MSMEG_6728 family protein and an 82-residue minibinder

The target is an MSMEG_6728 family protein, shown here in a form that may be a single domain of it.

Target sequence: MQTFLPYADVIESLRVLDSRRLGKQRVEAHQILNILLGRTDTKGWRTHPAVKMWKGYTNALKKYFNESLIEWTSRGYKNNMKFEKIRGKIVFPVWFGDEGFHSAHRGNLLRKNKKFYSQFGWKDSPNLSYVWPKR

Starting binder, the first reference: HESDESDEAALKRMLREKPNFARAIINSIYVEYPGFGEGSISEKRKAIISFARKRGFFRFARVISRVSDEALEEFIRIARSI

This is the structural model for those sequences.
């Protein structure tokens, strides 16, 4: 369960994802939302780092999810997932905009598919692990 | 071939060839912008153009800016229903 953010911008981050990563992000972002909003009986997933990093920021995660559906369909793919209603302000977590966080995500993407991601001119180290912010 | 197509024909082609994208745009606007459905057609046009430009959908934004009110109302109605 991951939410790739190569940039401090949700739309730009999703626009650069290869279609395999983008397809997974739609599903995984929805899974995190379902856990945080109490829509599932999955008690074990509440301690997962991906769930913890979005705790208290469900409107921001809804934004990420909805934008993933827009990008997905702009590429011509079919979508049966329902858009999330956002009520109130969208506040992003403190790790959003941290260059170390976004650099680690670019490095991880380069490791997963260097041929595809080399087109963006990223200089980040592909040896970085996926960063799990403590908050 | 696209240079001879009217803006209204371009919207109809989008509904035929990219129905999921058309639906995604309109459904997202209804979800994120309360009151969109209550707006005038002029207000709806501005909202769709702003939404599209923010995402780099510049050709679509241009088409939306040029079509008649009637064509835009029909586009919204169909995209919402599919």
């Amino acid at each position: 369960m991951q939410t790739f953010l190569p940039y401090a911008d949700v739309i730009e981050s999703l626009r650069v994802l290869d279609s395999r990563r983008l397809g997974k992000q739609r599903v995984e972002a929805h899974q995190i939302l379902n856990i945080l909003l109490g829509r599932t009986d999955t008690k074990g997933w509440r301690t997962h780092p991906a769930v913890k990093m979005w705790k208290g920021y469900t409107n921001a995660l809804k934004k990420y999810f909805n934008e993933s559906l827009i990008e997905w369909t702009s590429r011509g793919y079919k979508n049966n997932m329902k858009f999330e209603k956002i009520r109130g302000k969208i506040v992003f977590p403190v790790w959003f905009g941290d260059e170390g966080f976004h650099s680690a995500h670019r490095g991880n993407l380069l490791r997963k598919n260097k041929k595809f991601y080399s087109q963006f001119g990223w200089k980040d180290s592909p040896n970085l692990s996926y960063v799990w912010p403590k908050r | 071939h696209e240079s001879d197509e009217s803006d209204e024909a371009a919207l109809k082609r989008m509904l035929r060839e990219k129905p999921n994208f058309a639906r995604a745009i309109i459904n997202s606007i209804y979800v994120e912008y309360p009151g969109f459905g209550e707006g005038s057609i002029s207000e709806k046009r501005k909202a769709i153009i702003s939404f599209a430009r923010k995402r780099g959908f510049f050709r679509f934004a241009r088409v939306i800016s040029r079509v008649s009110d009637e064509a835009l109302e029909e586009f919204i109605r169909i995209a919402r229903s599919i």

Every structure and every outcome below is computed, with the binding interface scored on predicted models; nothing here is measured.

1. Assess whether the A24R + V31A variant of the starting binder is likely to gain or lose affinity for the target.
Prediction: Likely to lose affinity, so the reference stays. Both positions are in the binder's helix 2. In the reference, Ala24 rests against the target's Thr73 and Phe83, while Val31 only grazes Phe83 through Ile86. The variant has no reliably predicted placement, so its new contacts can't be read. A long, charged arginine probably suits the small space at Ala24 poorly, but the pair can't be separated.

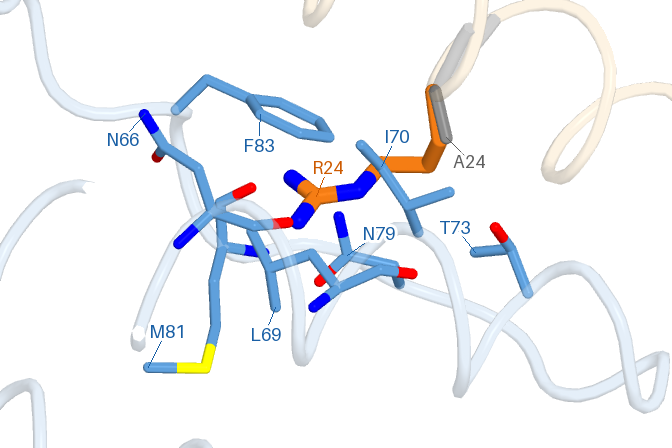
Close-up of A24R, the variant laid onto the earlier design's pose, with target residues Asn66, Leu69, Ile70, Thr73, Asn79, Met81 and Phe83; the old side chain is gray, the new one orange and the target blue. The close-ups each come from a single predicted structure, whose polar contacts are dashed; the text counts only contacts that most of the models share.

2. Determine whether binding rises after R62D.
Prediction: No, it stays about flat, and the reference is kept. Arg62 is in the binder's helix 4 and has no lasting contact with the target; neither does Asp62. The mutation reverses a charge, but probably too far from the target to matter.

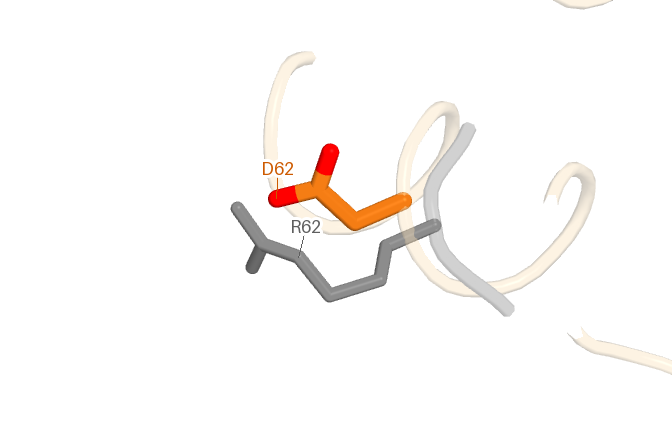
Close-up of R62D, where no target residue is close enough to be drawn.

3. I would be grateful to learn whether the F21L + E32Q variant is expected to keep, gain or lose binding to the target.
Prediction: Likely to keep it, at about the same level, so the reference is unchanged. Both residues are in the binder's helix 2. Leu21 still covers the target's Thr73 and Ser74, as Phe21 does. Glu32 has a salt bridge with the target's Lys63 but sits near the like-charged Glu67; Gln32 has only light contacts there. Neutral glutamine gives up the attraction and the repulsion together, which may be why little changes. Binder Asn20 also loses its contact with Thr73.

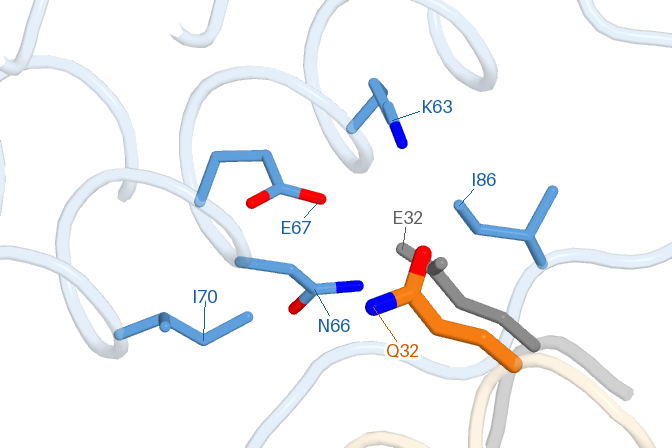
Close-up of E32Q with target residues Lys63, Asn66, Glu67, Ile70 and Ile86.

4. Is the G56Q variant worse at binding than the reference?
Prediction: No, they're comparable, and the reference is retained. Gly56 is in a binder loop and makes only slight contact with the target's Arg15. Gln56 lies more fully against Arg15, and binder Val31 gains a contact with the target's Ile86. The extra contact seems to add little, perhaps because an uncharged side chain offers Arg15 no salt bridge.

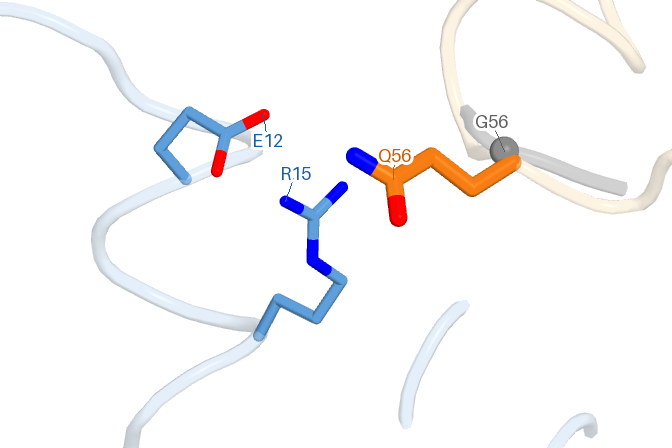
Close-up of G56Q with target residues Glu12 and Arg15.

5. Is binding better after K46R, or not?
Prediction: Not better; about unchanged, and the reference remains. Residue 46 is in the binder's helix 3, without lasting target contact before or after the mutation. Lysine and arginine are both positively charged, so this is a mild swap at a site that probably has little say in binding.

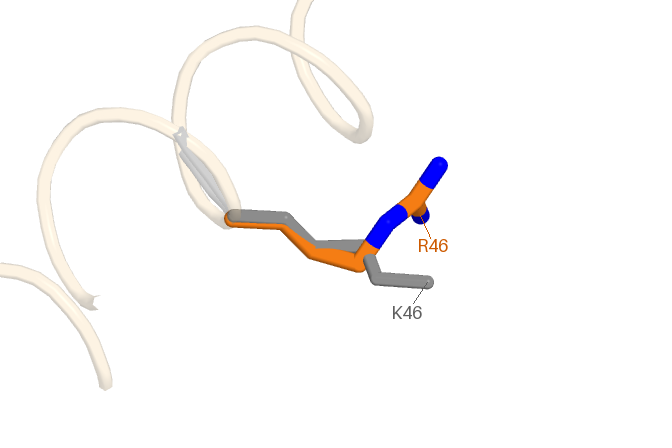
Close-up of K46R, where no target residue is close enough to be drawn.

6. Is R55M tolerated without loss of affinity?
Prediction: No, affinity is lost, and the reference stays. Arg55, in the binder's helix 3, forms a salt bridge with the target's Glu67 and touches Ile11, despite the like charge of Lys63 nearby. The variant has no dependable predicted pose, so Met55 has no contacts to compare. Methionine is uncharged and can't replace the salt bridge, a likely part of the loss.

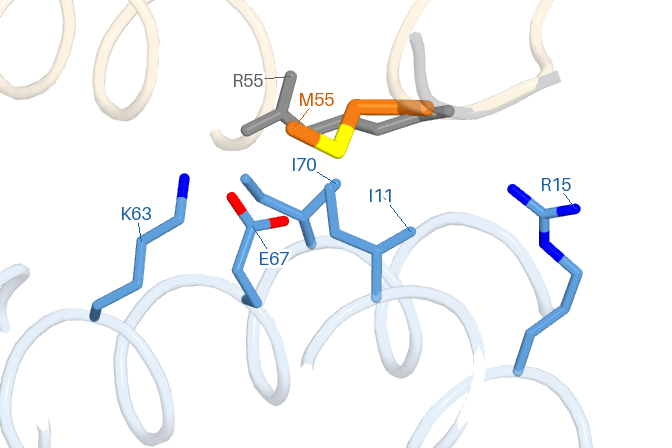
Close-up of R55M, the variant laid onto the earlier design's pose, with target residues Ile11, Arg15, Lys63, Glu67 and Ile70.

7. Assess whether the S28Y variant is likely to gain or lose affinity for the target.
Prediction: Likely to gain affinity, by a large margin, and S28Y becomes the new reference. Ser28, in the binder's helix 2, touches the target's Ile70 and Phe83. Tyr28 keeps both, adds Asn66 and Glu67, and hydrogen-bonds to Glu67. Its large aromatic ring probably fills space that serine leaves open. Elsewhere, binder Lys18 gains a hydrogen bond to the backbone of Ser74 and Val31 gains contact with Phe83, while Glu32 loses its salt bridge with Lys63 and Lys54 its contact with Ile11.

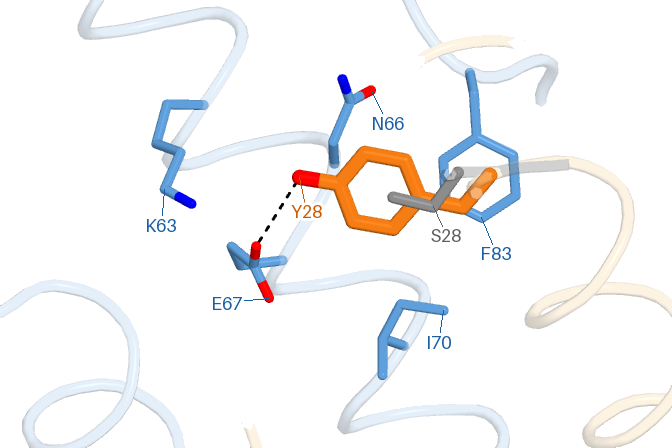
Close-up of S28Y with target residues Lys63, Asn66, Glu67, Ile70 and Phe83.

8. Determine whether binding rises after F21N, made on the S28Y reference.
Prediction: No, it falls, and the S28Y reference is kept. Phe21, in the binder's helix 2, lies against the target's Thr73 and Ser74. Asn21 still touches both and even gains a hydrogen bond to Thr73. That bond apparently doesn't make up for replacing a broad aromatic ring with a small polar side chain.

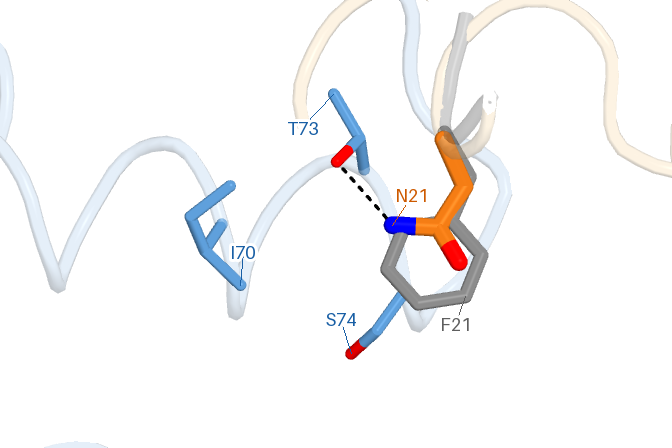
Close-up of F21N with target residues Ile70, Thr73 and Ser74.

9. I would be grateful to learn whether the N20H + E32Q variant is expected to keep, gain or lose binding to the target.
Prediction: Likely to gain binding, and both mutations join S28Y in the new reference. Both sites are in the binder's helix 2. His20 keeps Asn20's contacts with the target's Thr73 and Lys78 and adds Tyr77. Glu32, by now without its salt bridge and still near like-charged Glu67, becomes Gln32, which hydrogen-bonds to the backbone of Glu84 and Ile86. Removing that repulsion may help, but the pair isn't separated. Tyr28 loses its contact and hydrogen bond with Glu67; Val31's backbone gains a hydrogen bond to Lys85, and Arg55 a contact with Ile70.

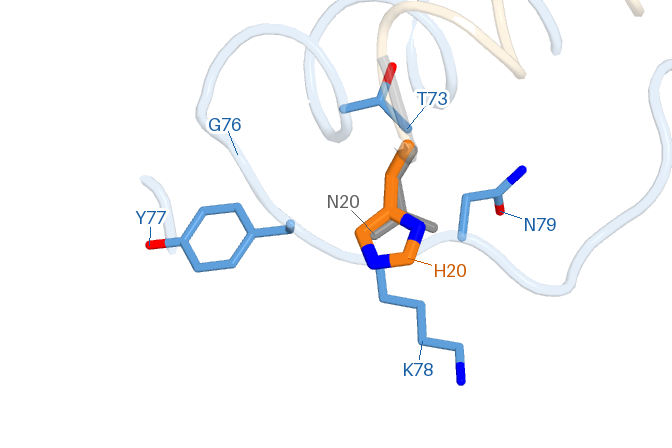
Close-up of N20H with target residues Thr73, Gly76, Tyr77, Lys78 and Asn79.

10. Is the Q32Y variant worse at binding than the reference?
Prediction: Yes, worse, so the reference stands. Gln32, in the binder's helix 2, hydrogen-bonds to the backbone of the target's Glu84 and Ile86; Tyr32 has no lasting target contact. Val31's backbone bond to Lys85 and Arg55's contact with Ile70 also go. Tyr28 regains its contact and hydrogen bond with Glu67, and His20 trades its Tyr77 contact for a hydrogen bond to the backbone of Asn79. These gains don't seem to repay the loss of Gln32's polar contacts.

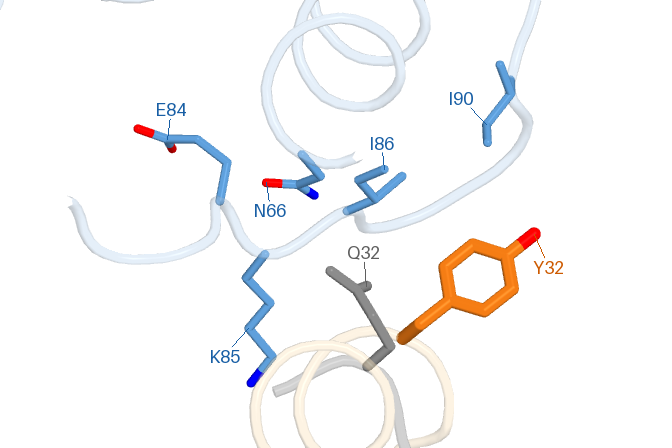
Close-up of Q32Y with target residues Asn66, Glu84, Lys85, Ile86 and Ile90.

11. Is binding better after F21L + R55K, or not?
Prediction: Not. It's far worse, and the reference is kept. Leu21, in the binder's helix 2, holds the same target contacts as Phe21, Thr73 and Ser74. In helix 3, Lys55 keeps Arg55's salt bridge with Glu67 and contact with Ile70, but loses the backbone hydrogen bond to the target's Arg15. Tyr28 also loses Ile70. The contacts don't fully explain so large a drop, and the two mutations can't be told apart.

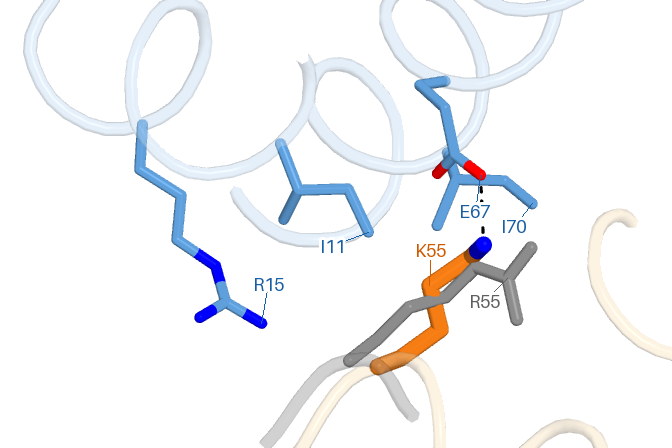
Close-up of R55K with target residues Ile11, Arg15, Glu67 and Ile70.

12. Is F51W + R55Q tolerated without loss of affinity?
Prediction: No, affinity is lost, and heavily; the reference remains. Both sites are in the binder's helix 3. Phe51 contacts the target's Ile70, whereas Trp51 meets Phe83 in a shifted pose. Gln55 only brushes Lys82 and Phe83, without Arg55's salt bridge to Glu67. Gln32 loses its bond to the backbone of Glu84, and Phe57 its contact with Ile70. Neutral glutamine can't form that salt bridge, a plausible part of the loss, though the share of each mutation is unknown.

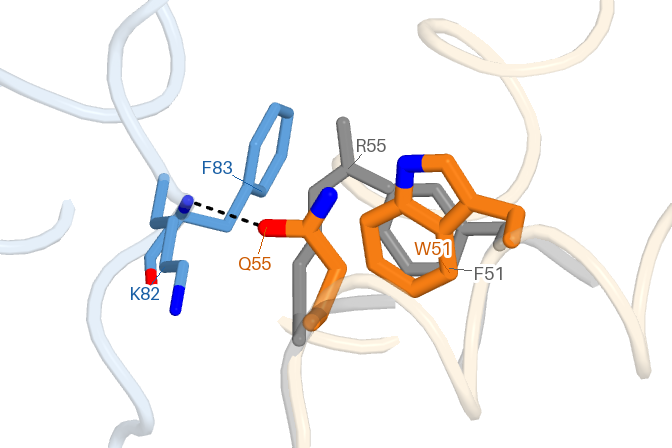
Close-up of R55Q and F51W, the old binder laid onto the new pose, with target residues Lys82 and Phe83.

13. Assess whether the F21I + Q32M variant is likely to gain or lose affinity for the target.
Prediction: Likely to lose affinity, by a large margin, so the reference stays. Both sites are in the binder's helix 2. Ile21 keeps contact with the target's Thr73 but not Ser74. Met32 lies against Lys63, Asn66 and Ile86, yet its side chain can't replace Gln32's hydrogen bonds to the backbone of Glu84 and Ile86, a likely contributor. Lys18 loses its bond to the backbone of Ser74, and His20 its contacts with Thr73 and Tyr77. Tyr28 regains Glu67 and Arg55 touches Ile11. The blame can't be divided.

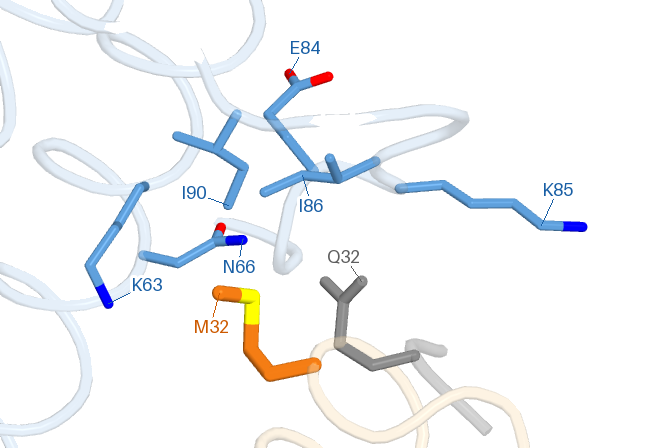
Close-up of Q32M with target residues Lys63, Asn66, Glu84, Lys85, Ile86 and Ile90.

14. Determine whether binding rises after Y28I.
Prediction: No, it falls, and Tyr28 stays in the reference. Ile28, in the binder's helix 2, touches the same target residues as Tyr28: Asn66, Ile70 and Phe83. Isoleucine is smaller and has no aromatic ring, so it probably covers them less well. Gln32 also loses its hydrogen bond to the backbone of Glu84, and Arg55 its contact with Ile70.

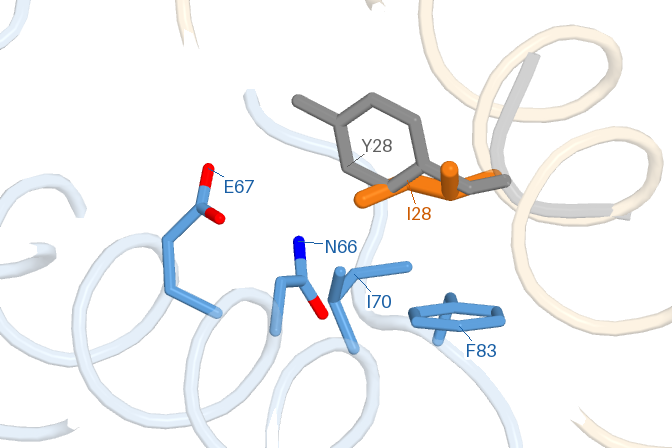
Close-up of Y28I with target residues Asn66, Glu67, Ile70 and Phe83.

15. I would be grateful to learn whether the K18S + F51L variant is expected to keep, gain or lose binding to the target.
Prediction: Likely to lose binding, so the reference is unchanged. Lys18, in a binder loop, hydrogen-bonds to the backbone of the target's Ser74; the shorter Ser18 has no lasting contact. In helix 3, Phe51 touches Ile70, and Leu51 does not. Both replacements are smaller, which probably costs reach, but the two effects aren't separated.

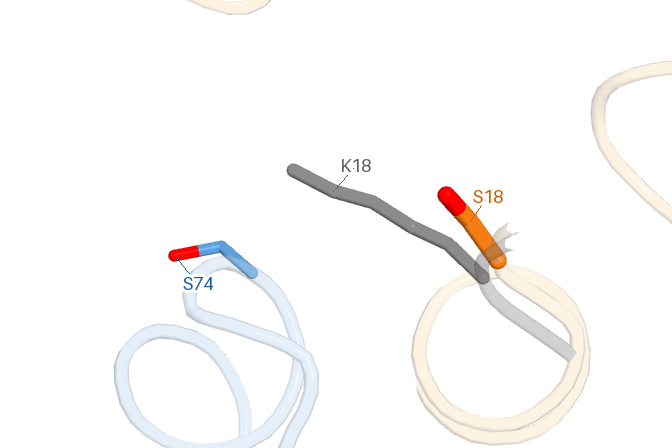
Close-up of K18S with target residue Ser74.

16. Is the A24K variant worse at binding than the reference?
Prediction: Yes, far worse, and the reference is kept. Ala24, in the binder's helix 2, fits against the target's Thr73 and Phe83. No trustworthy pose is predicted for the variant, so Lys24's contacts are unknown. Its long, charged side chain is probably too bulky for a place that alanine fills.

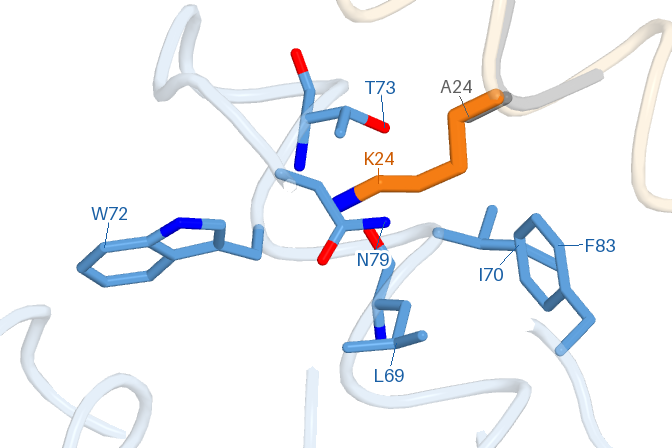
Close-up of A24K, the variant laid onto the earlier design's pose, with target residues Leu69, Ile70, Trp72, Thr73, Asn79 and Phe83.

17. Is binding better after A24T, or not?
Prediction: Not. It's far worse, and the reference stands. Thr24 keeps Ala24's contacts with the target's Thr73 and Phe83 and adds Ile70. Around it, His20 and Arg23 gain hydrogen bonds to the backbone of Asn79, and His20 also touches that residue. But His20 loses Tyr77, Val31's backbone loses its bond to Lys85, and Gln32 its bond to the backbone of Ile86. Even threonine's modest extra bulk may disturb this close fit.

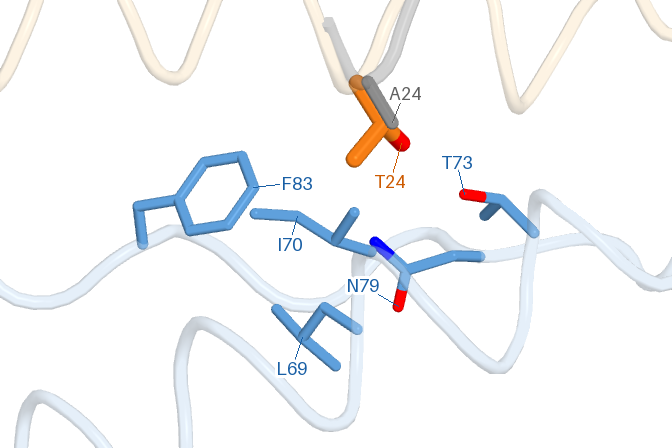
Close-up of A24T with target residues Leu69, Ile70, Thr73, Asn79 and Phe83.

The overall best is the last reference, the starting binder with N20H + S28Y + E32Q, predicted to bind far better than the start.

Final binder: HESDESDEAALKRMLREKPHFARAIINYIYVQYPGFGEGSISEKRKAIISFARKRGFFRFARVISRVSDEALEEFIRIARSI

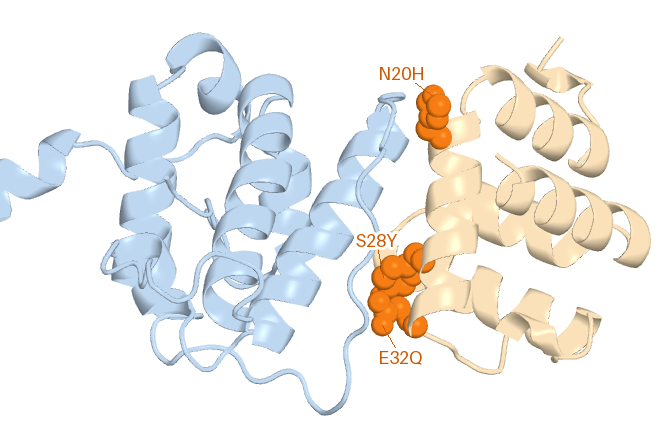
The whole final complex, with the target pale blue, the binder pale orange and the side chains that differ from the start as orange spheres.

What does this target want from a binder? The predictions favor a helix 2 that lies against the target's Ile70, Thr73 and Phe83. Position 28 wants a large aromatic: tyrosine beats serine by far and isoleucine plainly. Position 24 wants to stay alanine, since threonine and lysine each cost heavily, and arginine fails too, though alongside V31A. Position 21 favors phenylalanine over asparagine; leucine and isoleucine were tried only in pairs, so their effect is open. Position 32 suits glutamine, whose side chain reaches the backbone of Glu84 and Ile86; tyrosine is worse there, and methionine falls within a losing pair. Histidine at 20 is promising, but its gain arrives together with E32Q.

In helix 3, position 55 favors arginine, which pairs with Glu67. Methionine loses on its own, while lysine and glutamine appear only in losing pairs. Phe51 and Lys18 look worth keeping, with the same doubt. Avoid bulk at 24, a small polar residue at 21 and the loss of arginine at 55. Positions 46 and 62, away from the target, leave predicted binding about unchanged in the swaps tried.